# Editing a minibinder against a RadC-like JAB domain-containing protein

Target sequence: MEKKIVMALNSADKKIFFEPQFDDMPSGLKEELKAGIIKLTDQVKGIIVVSFNENGNLIIEHQDAFPDEINVDYVINEFLNSKTQLLKSLKIWYLIYKTKEGKLAREALLKPNRPVR

Starting binder, 76 residues: RRRRRRRRYEFDDDNDEELRRLLRRLRGARTEEELFRFFRLFVRVLFGDDLDDDADVDRRARFFARMFYRDFFAAQ

Folding the sequences together gives this model.
């Protein structure tokens, strides 16, 4: 409920879903995220769902009928540890563009000075 | 239809309150260079004590400062 899905992949049929409300993600960040998640689905089987929580922290959920849970834990945690720079950049972007606090900050920048009215 | 064996993994660096406080300071920046200094603070909070490479901090801060500046100040 507090999370927003950003993309989903099924490794079996290679279907990729990317949420349209996140199409405004900067293309460099978006391409690096997609490439990383696609590579992840080459290492584990099943369905991977990528979400942001309300604070811009990335969540990866994995579903499979017969997962090798130790290998899946290792592979996904290695992805998170090896992609910290990407994930932190996405968090900054999310906080600015996808939260109420970010919207207020952007609106304040559009008003160059407080007019005396 | 088969949604057996679901596992959840979360990126979390426990700095959300400080980042939201920094967002409130953003309202004072007017130039790309001021945005760069602001985003350097943001990146420092997020990438934190474990980063030794100021060049990567600066590169990320300039990326956001340039993006943000273009969005709000230099619409040509």
């Amino acid at each position: 409920m507090e999370k927003k899905i950003v993309m989903a992949l099924n490794s079996a049929d290679k279907k990729i879903f990317f949420e349209p409300q996140f199409d405004d993600m900067p293309s460099g960040l978006k391409e690096e995220l997609k490439a990383g998640i696609i590579k992840l689905t080459d290492q584990v089987k099943g369905i991977i769902v990528v979400s942001f929580n309300e604070n811009g922290n990335l969540i990866i959920e994995h579903q499979d009928a017969f997962p090798d849970e130790i290998n899946v834990d290792y592979v996904i945690n290695e992805f998170l540890n090896s992609k910290t720079q990407l994930l932190k950049s996405l968090k900054i972007w999310y906080l600015i563009y996808k939260t109420k606090e970010g919207k207020l900050a952007r609106e304040a920048l559009l008003k160059p000075n407080r007019p005396v009215r | 239809r088969r949604r057996r064996r679901r596992r959840r993994y979360e990126f979390d660096d426990d700095n959300d309150e400080e980042l939201r406080r920094l967002l409130r300071r953003l309202r004072g920046a007017r130039t790309e260079e001021e945005l760069f200094r602001f985003f350097r603070l943001f990146v420092r909070v997020l990438f934190g004590d474990d980063l030794d490479d100021d060049a990567d901090v600066d590169r990320r801060a300039r990326f956001f400062a340039r993006m943000f500046y273009r969005d709000f100040f230099a619409a040509q």

The site on this RadC-like JAB domain-containing protein has two parts. A binder strand pairs with the target strand around L58 to H62, while three binder helices cover a helical surface where target I92, L95, I96 and L109 lie among charged and polar side chains. Every structure and binding effect described here is computed, not measured.

Each variant is made from the current lead, initially the starting binder, and its edits carry forward only if it takes over that role.

## Helix 2 and the loop after the strand

The first variant makes the edit L46F in binder helix 2, where leucine touches target K88, K91 and I92. Swapping in phenylalanine is predicted to give a weaker binder. The backbone hydrogen bond to target K88 survives, but the ring rests only against I92, suggesting that it is too bulky for this spot.

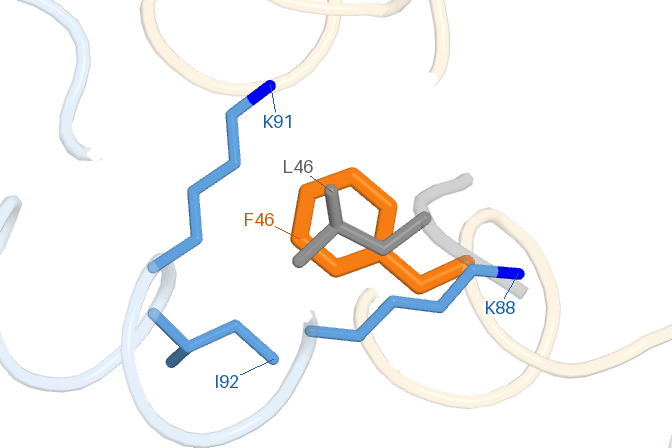
L46F beside target K88, K91 and I92, with the old side chain gray, the new one orange and target residues blue. Here and below, any dashes link polar atoms that lie close in one sampled model; a bond that most other predictions lack is treated as absent in the text.

F11Y adds a hydroxyl to a loop residue lying against target T84, L87 and K88. The binder with F11Y matches the current lead in the predictions and is set aside. Tyrosine loses target T84 but keeps the other contacts, including a backbone hydrogen bond to L58, so either ring seems adequate.

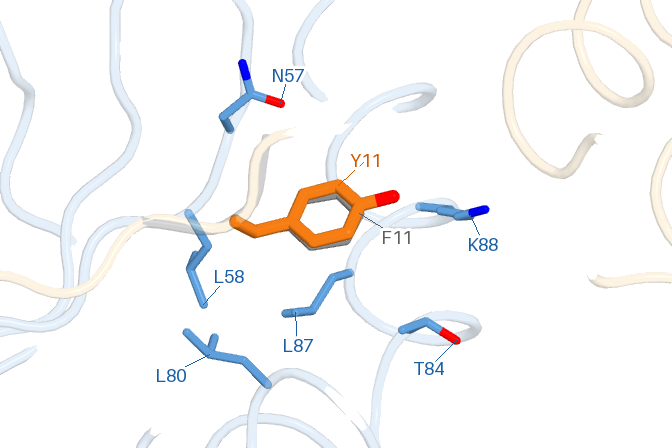
F11Y with target L58, T84, L87 and K88.

L46V shortens the leucine beside target K88, K91 and I92. The edit improves predicted binding, and this variant becomes the current lead. Valine retains target K88 and I92, and the binder's neighboring F47 now reaches I92 too. A smaller hydrophobic side chain may let the helix settle more snugly.

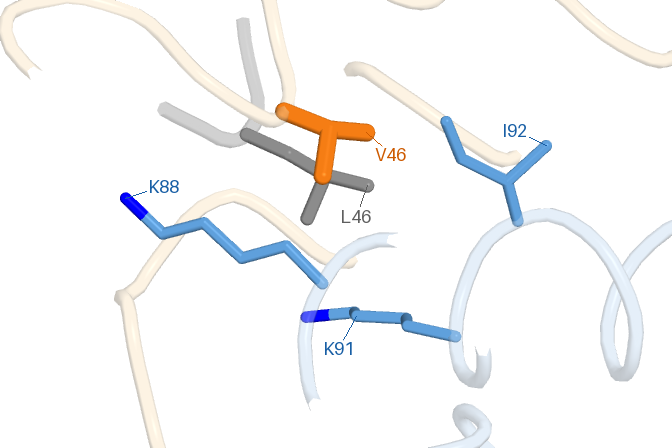
L46V with target K88, K91 and I92.

L35R and F47M come together in helix 2, where L35 only grazes target L109 and F47 lies across target Q85, K88, S89 and I92. Swapping in both is expected to leave a weaker binder. Arginine makes fuller contact with L109, while methionine loses S89. Either edit could be responsible.

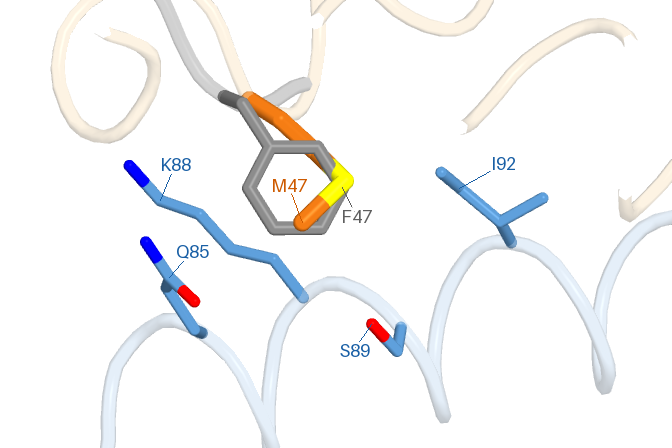
F47M with target Q85, K88, S89 and I92.

## The helices across the target's helical face

F47M is next paired with F64W in helix 3. Both original rings touch target S89 and I92, and F64 also meets target W93. This binder is predicted to underperform the current lead. Neither new side chain reaches S89, and methionine also leaves I92. Looser packing is plausible, though the edits are not separated.

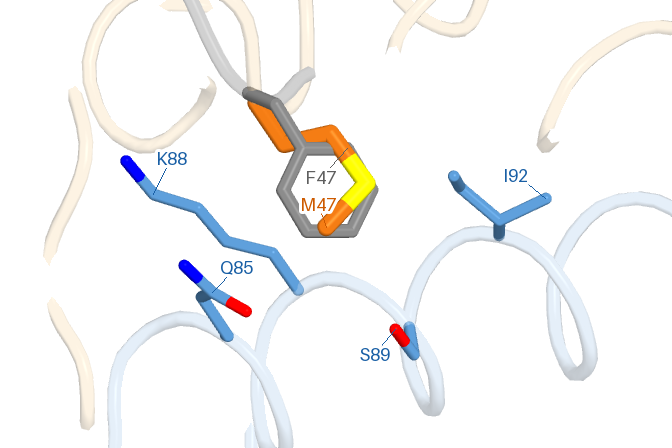
F47M among target Q85, K88, S89 and I92.

F72Y alters a helix 3 ring that contacts target Y97, R106 and L110. The edit weakens computed binding. Tyrosine keeps only L110, perhaps because accommodating the hydroxyl displaces the ring in this version of the helix.

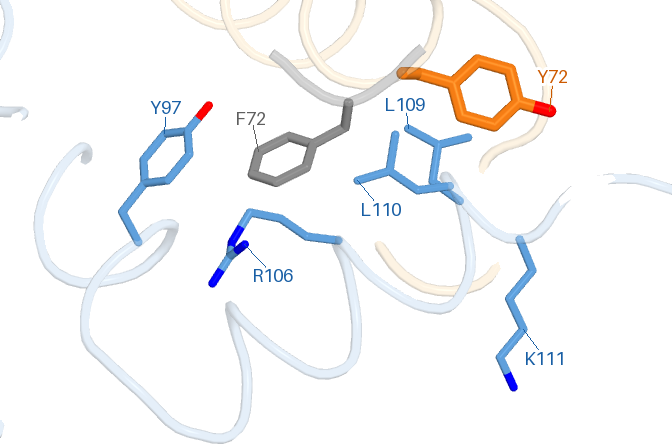
F72Y with target Y97, R106, L109 and L110.

R27A trims a helix 1 arginine that only brushes target L109. Swapping in alanine is predicted to make a weaker binder. It has just glancing contact with target A105, A108 and L109, and these small changes do not explain the result.

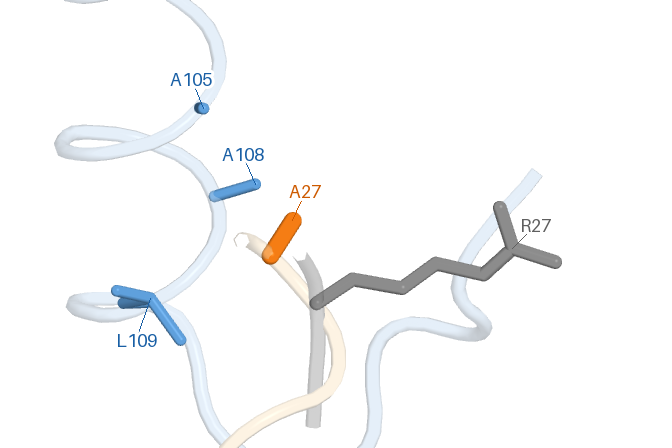
R27A near target A105, A108 and L109.

F47L replaces the ring spanning target Q85, K88, S89 and I92. The binder with F47L falls far below the current lead in predicted binding. Leucine keeps Q85 and K88 but loses the others. Hydrophobicity alone seems insufficient here, and the broad, flat shape of phenylalanine probably matters.

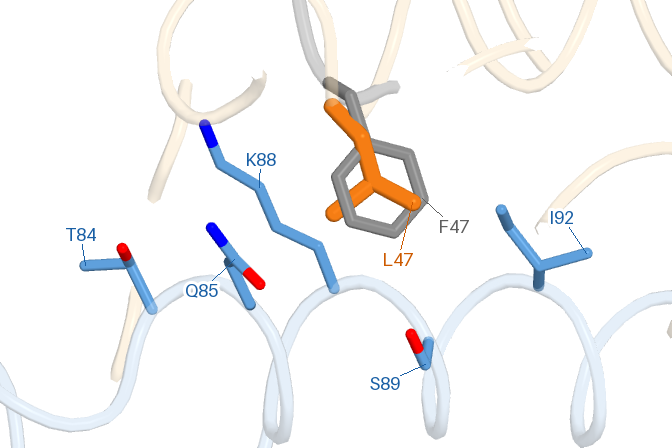
F47L with target Q85, K88, S89 and I92.

## The polar contacts and helix 3

R4H changes a loop residue that rests against target D64, just before the binder strand. The edit weakens modelled binding. Yet histidine touches target Q63, D64 and A65 and hydrogen-bonds to the A65 backbone. These local gains do not explain the outcome, although some helical contacts are lost elsewhere.

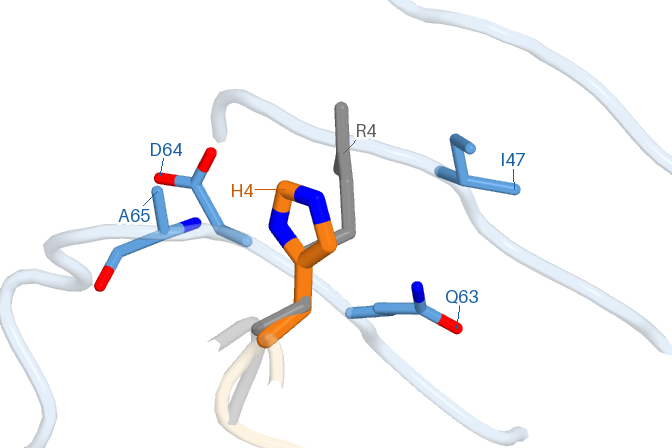
R4H with target Q63, D64 and A65.

R20H is combined with R27A in helix 1. R20 hydrogen-bonds to target N55 and the E54 backbone and forms a salt bridge with E101, while binder R27 skims target L109. Swapping in the pair is expected to give a weaker binder. Histidine hydrogen-bonds to N55 and E101, and alanine hardly engages. R27A, already unfavorable alone, could account for the decline.

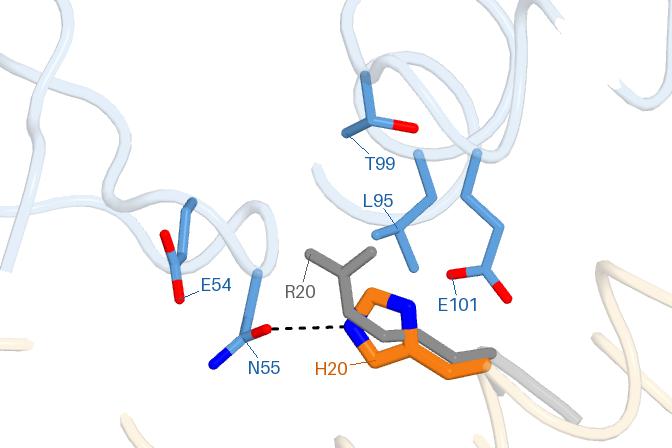
R20H with target E54, N55 and E101.

D13L replaces a loop aspartate that touches target K88 and pairs with K91, while F68E replaces a helix 3 ring against target I96, R106 and L109. This binder is predicted to underperform the current lead by a wide margin. Leucine touches both lysines but cannot form a salt bridge. E68 keeps R106 and makes a backbone hydrogen bond with target Y97, but loses I96 and L109. Both the missing charge pair and a new charge beside hydrophobic surface are plausible costs.

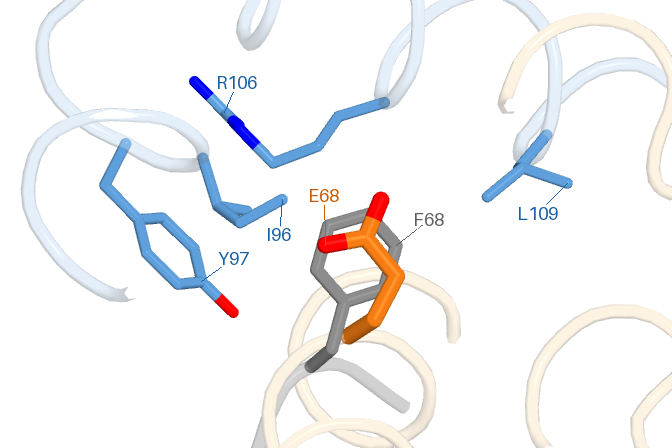
F68E with target I96, Y97, R106 and L109.

R5V and F72Q alter the strand and helix 3. R5 touches target P67 and forms a salt bridge with E69, while F72 meets target Y97, R106 and L110. Together the edits have little effect on predicted binding and are not kept. Valine preserves P67 and backbone pairing with target D64, and glutamine retains R106 and L110. The lost salt bridge and Y97 contact may be dispensable, unless the edits offset each other.

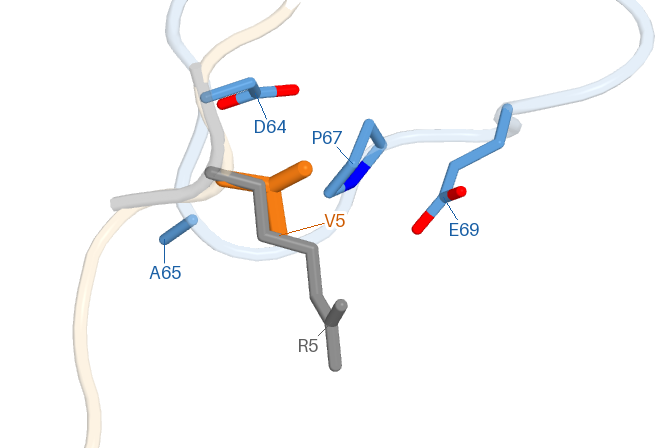
R5V with target D64, P67 and E69.

F64W enlarges the ring against target S89, I92 and W93, while F68V removes the one against target I96, R106 and L109. Swapping in both gives a stronger predicted binder, which becomes the current lead. Tryptophan keeps its predecessor's partners, and valine switches to target Y97. The positions lie a helical turn apart, so shrinking one may make room for the other, but neither edit can be credited alone.

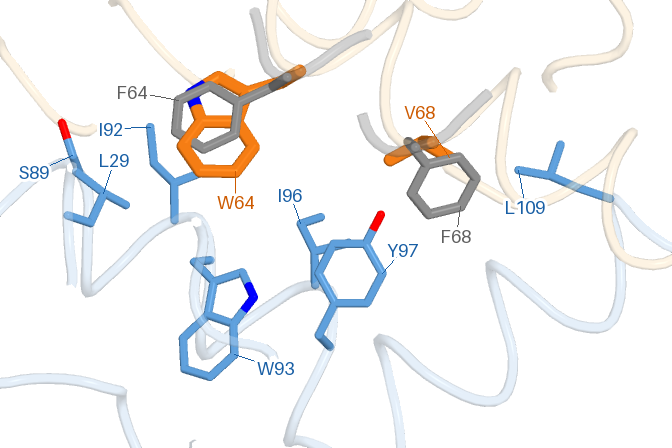
F64W and F68V with target S89, I92, W93, I96, Y97 and L109.

## Helix 2 beside target L109 and K88

L35R is now made alone, at a leucine that contacts target L109 in the current lead. The edit weakens predicted binding. Arginine still touches L109, but binder F39 loses target I96 and binder F11 loses target T84. A long, charged side chain may disturb how the binder sits on this hydrophobic surface.

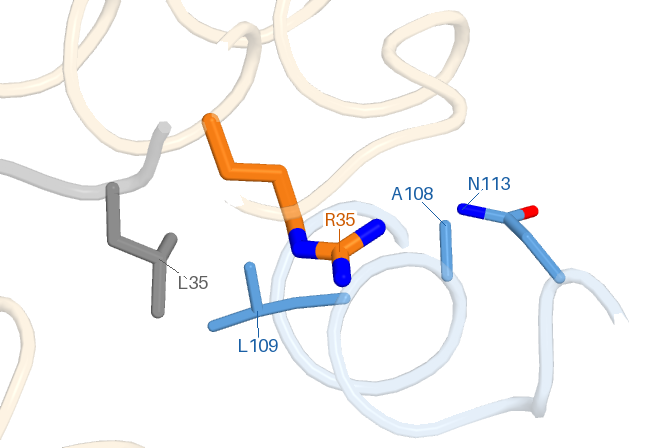
L35R near target A108, L109 and N113.

F47M is also made alone, replacing a ring that now lies against target Q85 and K88. The binder with F47M is expected to underperform the current lead. Methionine keeps both contacts and adds target I92, though a backbone hydrogen bond to K88 disappears. Reaching I92 is apparently not enough, which again suggests a preference for the rigid aromatic ring.

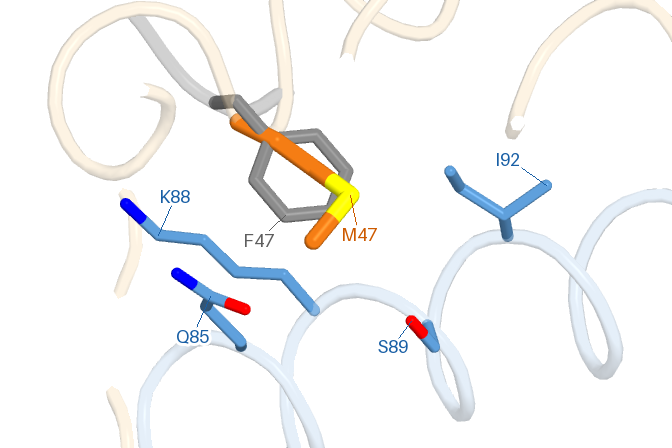
F47M beside target Q85, K88, S89 and I92.

## Around target E101, L109 and N53

L23V shortens a helix 1 residue touching target L95, E101 and G102, and F72Y modifies a ring now against target L109 and L110. The pair improves computed binding, and the variant becomes the current lead. Valine keeps only E101, while nearby binder L26 gains target I96. Tyrosine touches target R106 and L110 and hydrogen-bonds to R106. Since F72Y alone was unfavorable earlier, its effect may depend on the surrounding edits, or L23V may supply the gain.

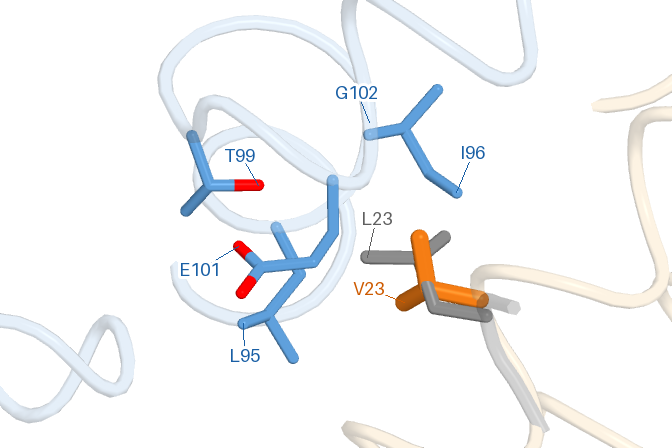
L23V with target L95, I96, E101 and G102.

R20H replaces an arginine that now forms a salt bridge with target E54 and a hydrogen bond with N55. Swapping in histidine is predicted to leave an about equally good binder, so the current lead stays. Histidine hydrogen-bonds to target N55 and E101, probably trading one polar interaction for another of similar value.

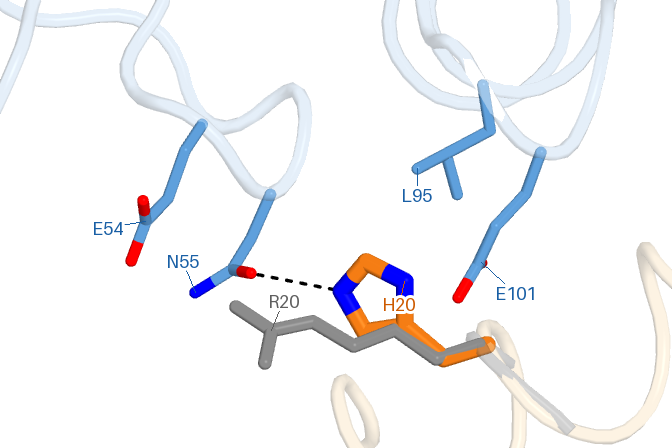
R20H beside target E54, N55 and E101.

L35R is made again, this time at a leucine with no persistent target contact. The resulting binder is predicted to trail the current lead by a large margin. Arginine reaches target L109, but binder R2, R4 and F11 lose target F66, D64 and T84, respectively. Leucine may help hold the binder's helices in position even when it does not engage the target.

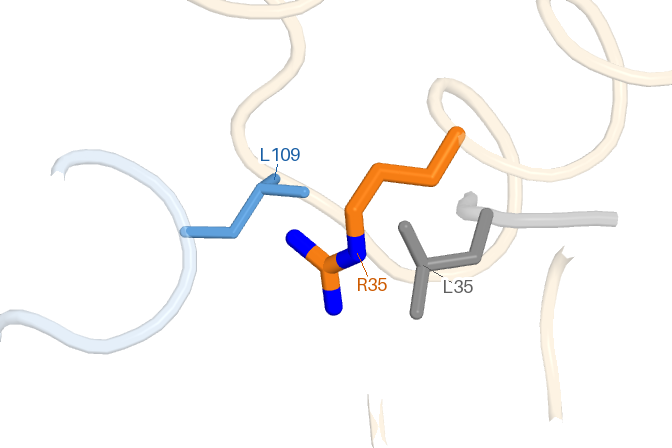
L35R beside target L109.

E10L is paired with R20H. On the strand, E10 hydrogen-bonds to target N53 and rests against I59, while binder R20 engages target E54 and N55. The edits leave predicted binding about the same and are not kept. Leucine makes only light contact, and histidine again bonds to target N55 and E101. A new hydrogen bond from binder D12 to target N57 may help offset the losses.

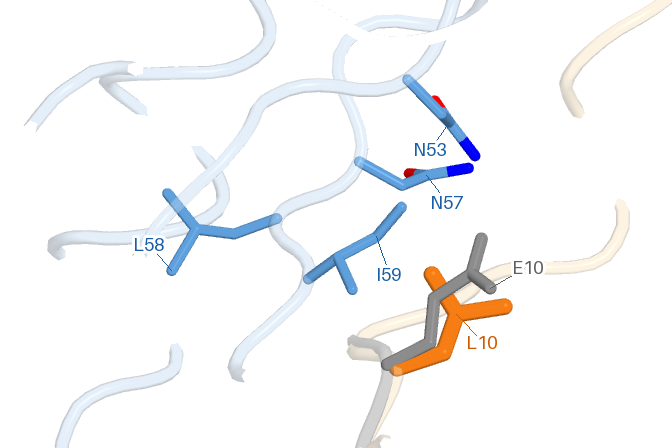
E10L with target N53, N57, L58 and I59.

## The whole interface

The best design carries L23V, L46V, F64W, F68V and F72Y. It is predicted to bind far better than the starting binder, and its interface is modelled with confidence.

Final sequence: RRRRRRRRYEFDDDNDEELRRLVRRLRGARTEEELFRFFRLFVRVVFGDDLDDDADVDRRARFWARMVYRDYFAAQ

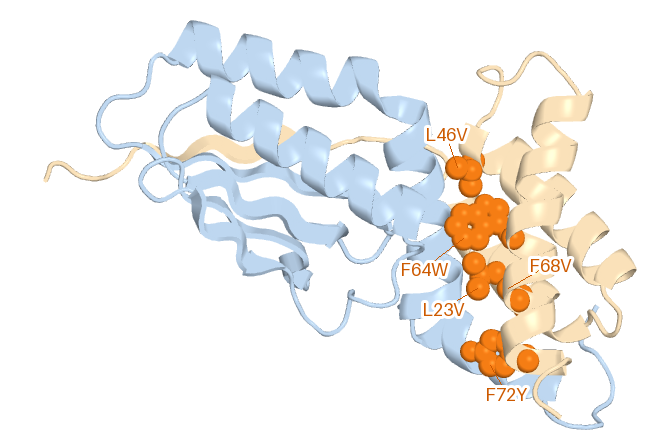
The final complex, with the target pale blue, the binder pale orange and side chains that differ from the start as orange spheres.

The predictions favor a binder that pairs its backbone with target L58 to D64 and covers the helical face with well-fitted hydrophobic side chains. Near target K88 and I92, they favor a small valine at binder position 46 beside phenylalanine at 47. In helix 3 they favor tryptophan at 64 together with valine at 68, facing target W93 and Y97. In that setting, tyrosine at 72, bonded to target R106, is favored in combination with valine at 23.

Binder position 11 accepts phenylalanine or tyrosine, and position 20 accepts arginine or histidine. The best design also retains aspartates at 13 and 16 opposite target K91, and arginines at 4 and 27. The predictions disfavor a bulky ring at 46, leucine or methionine at 47, arginine at 35, and the combination of leucine at 13 with glutamate at 68.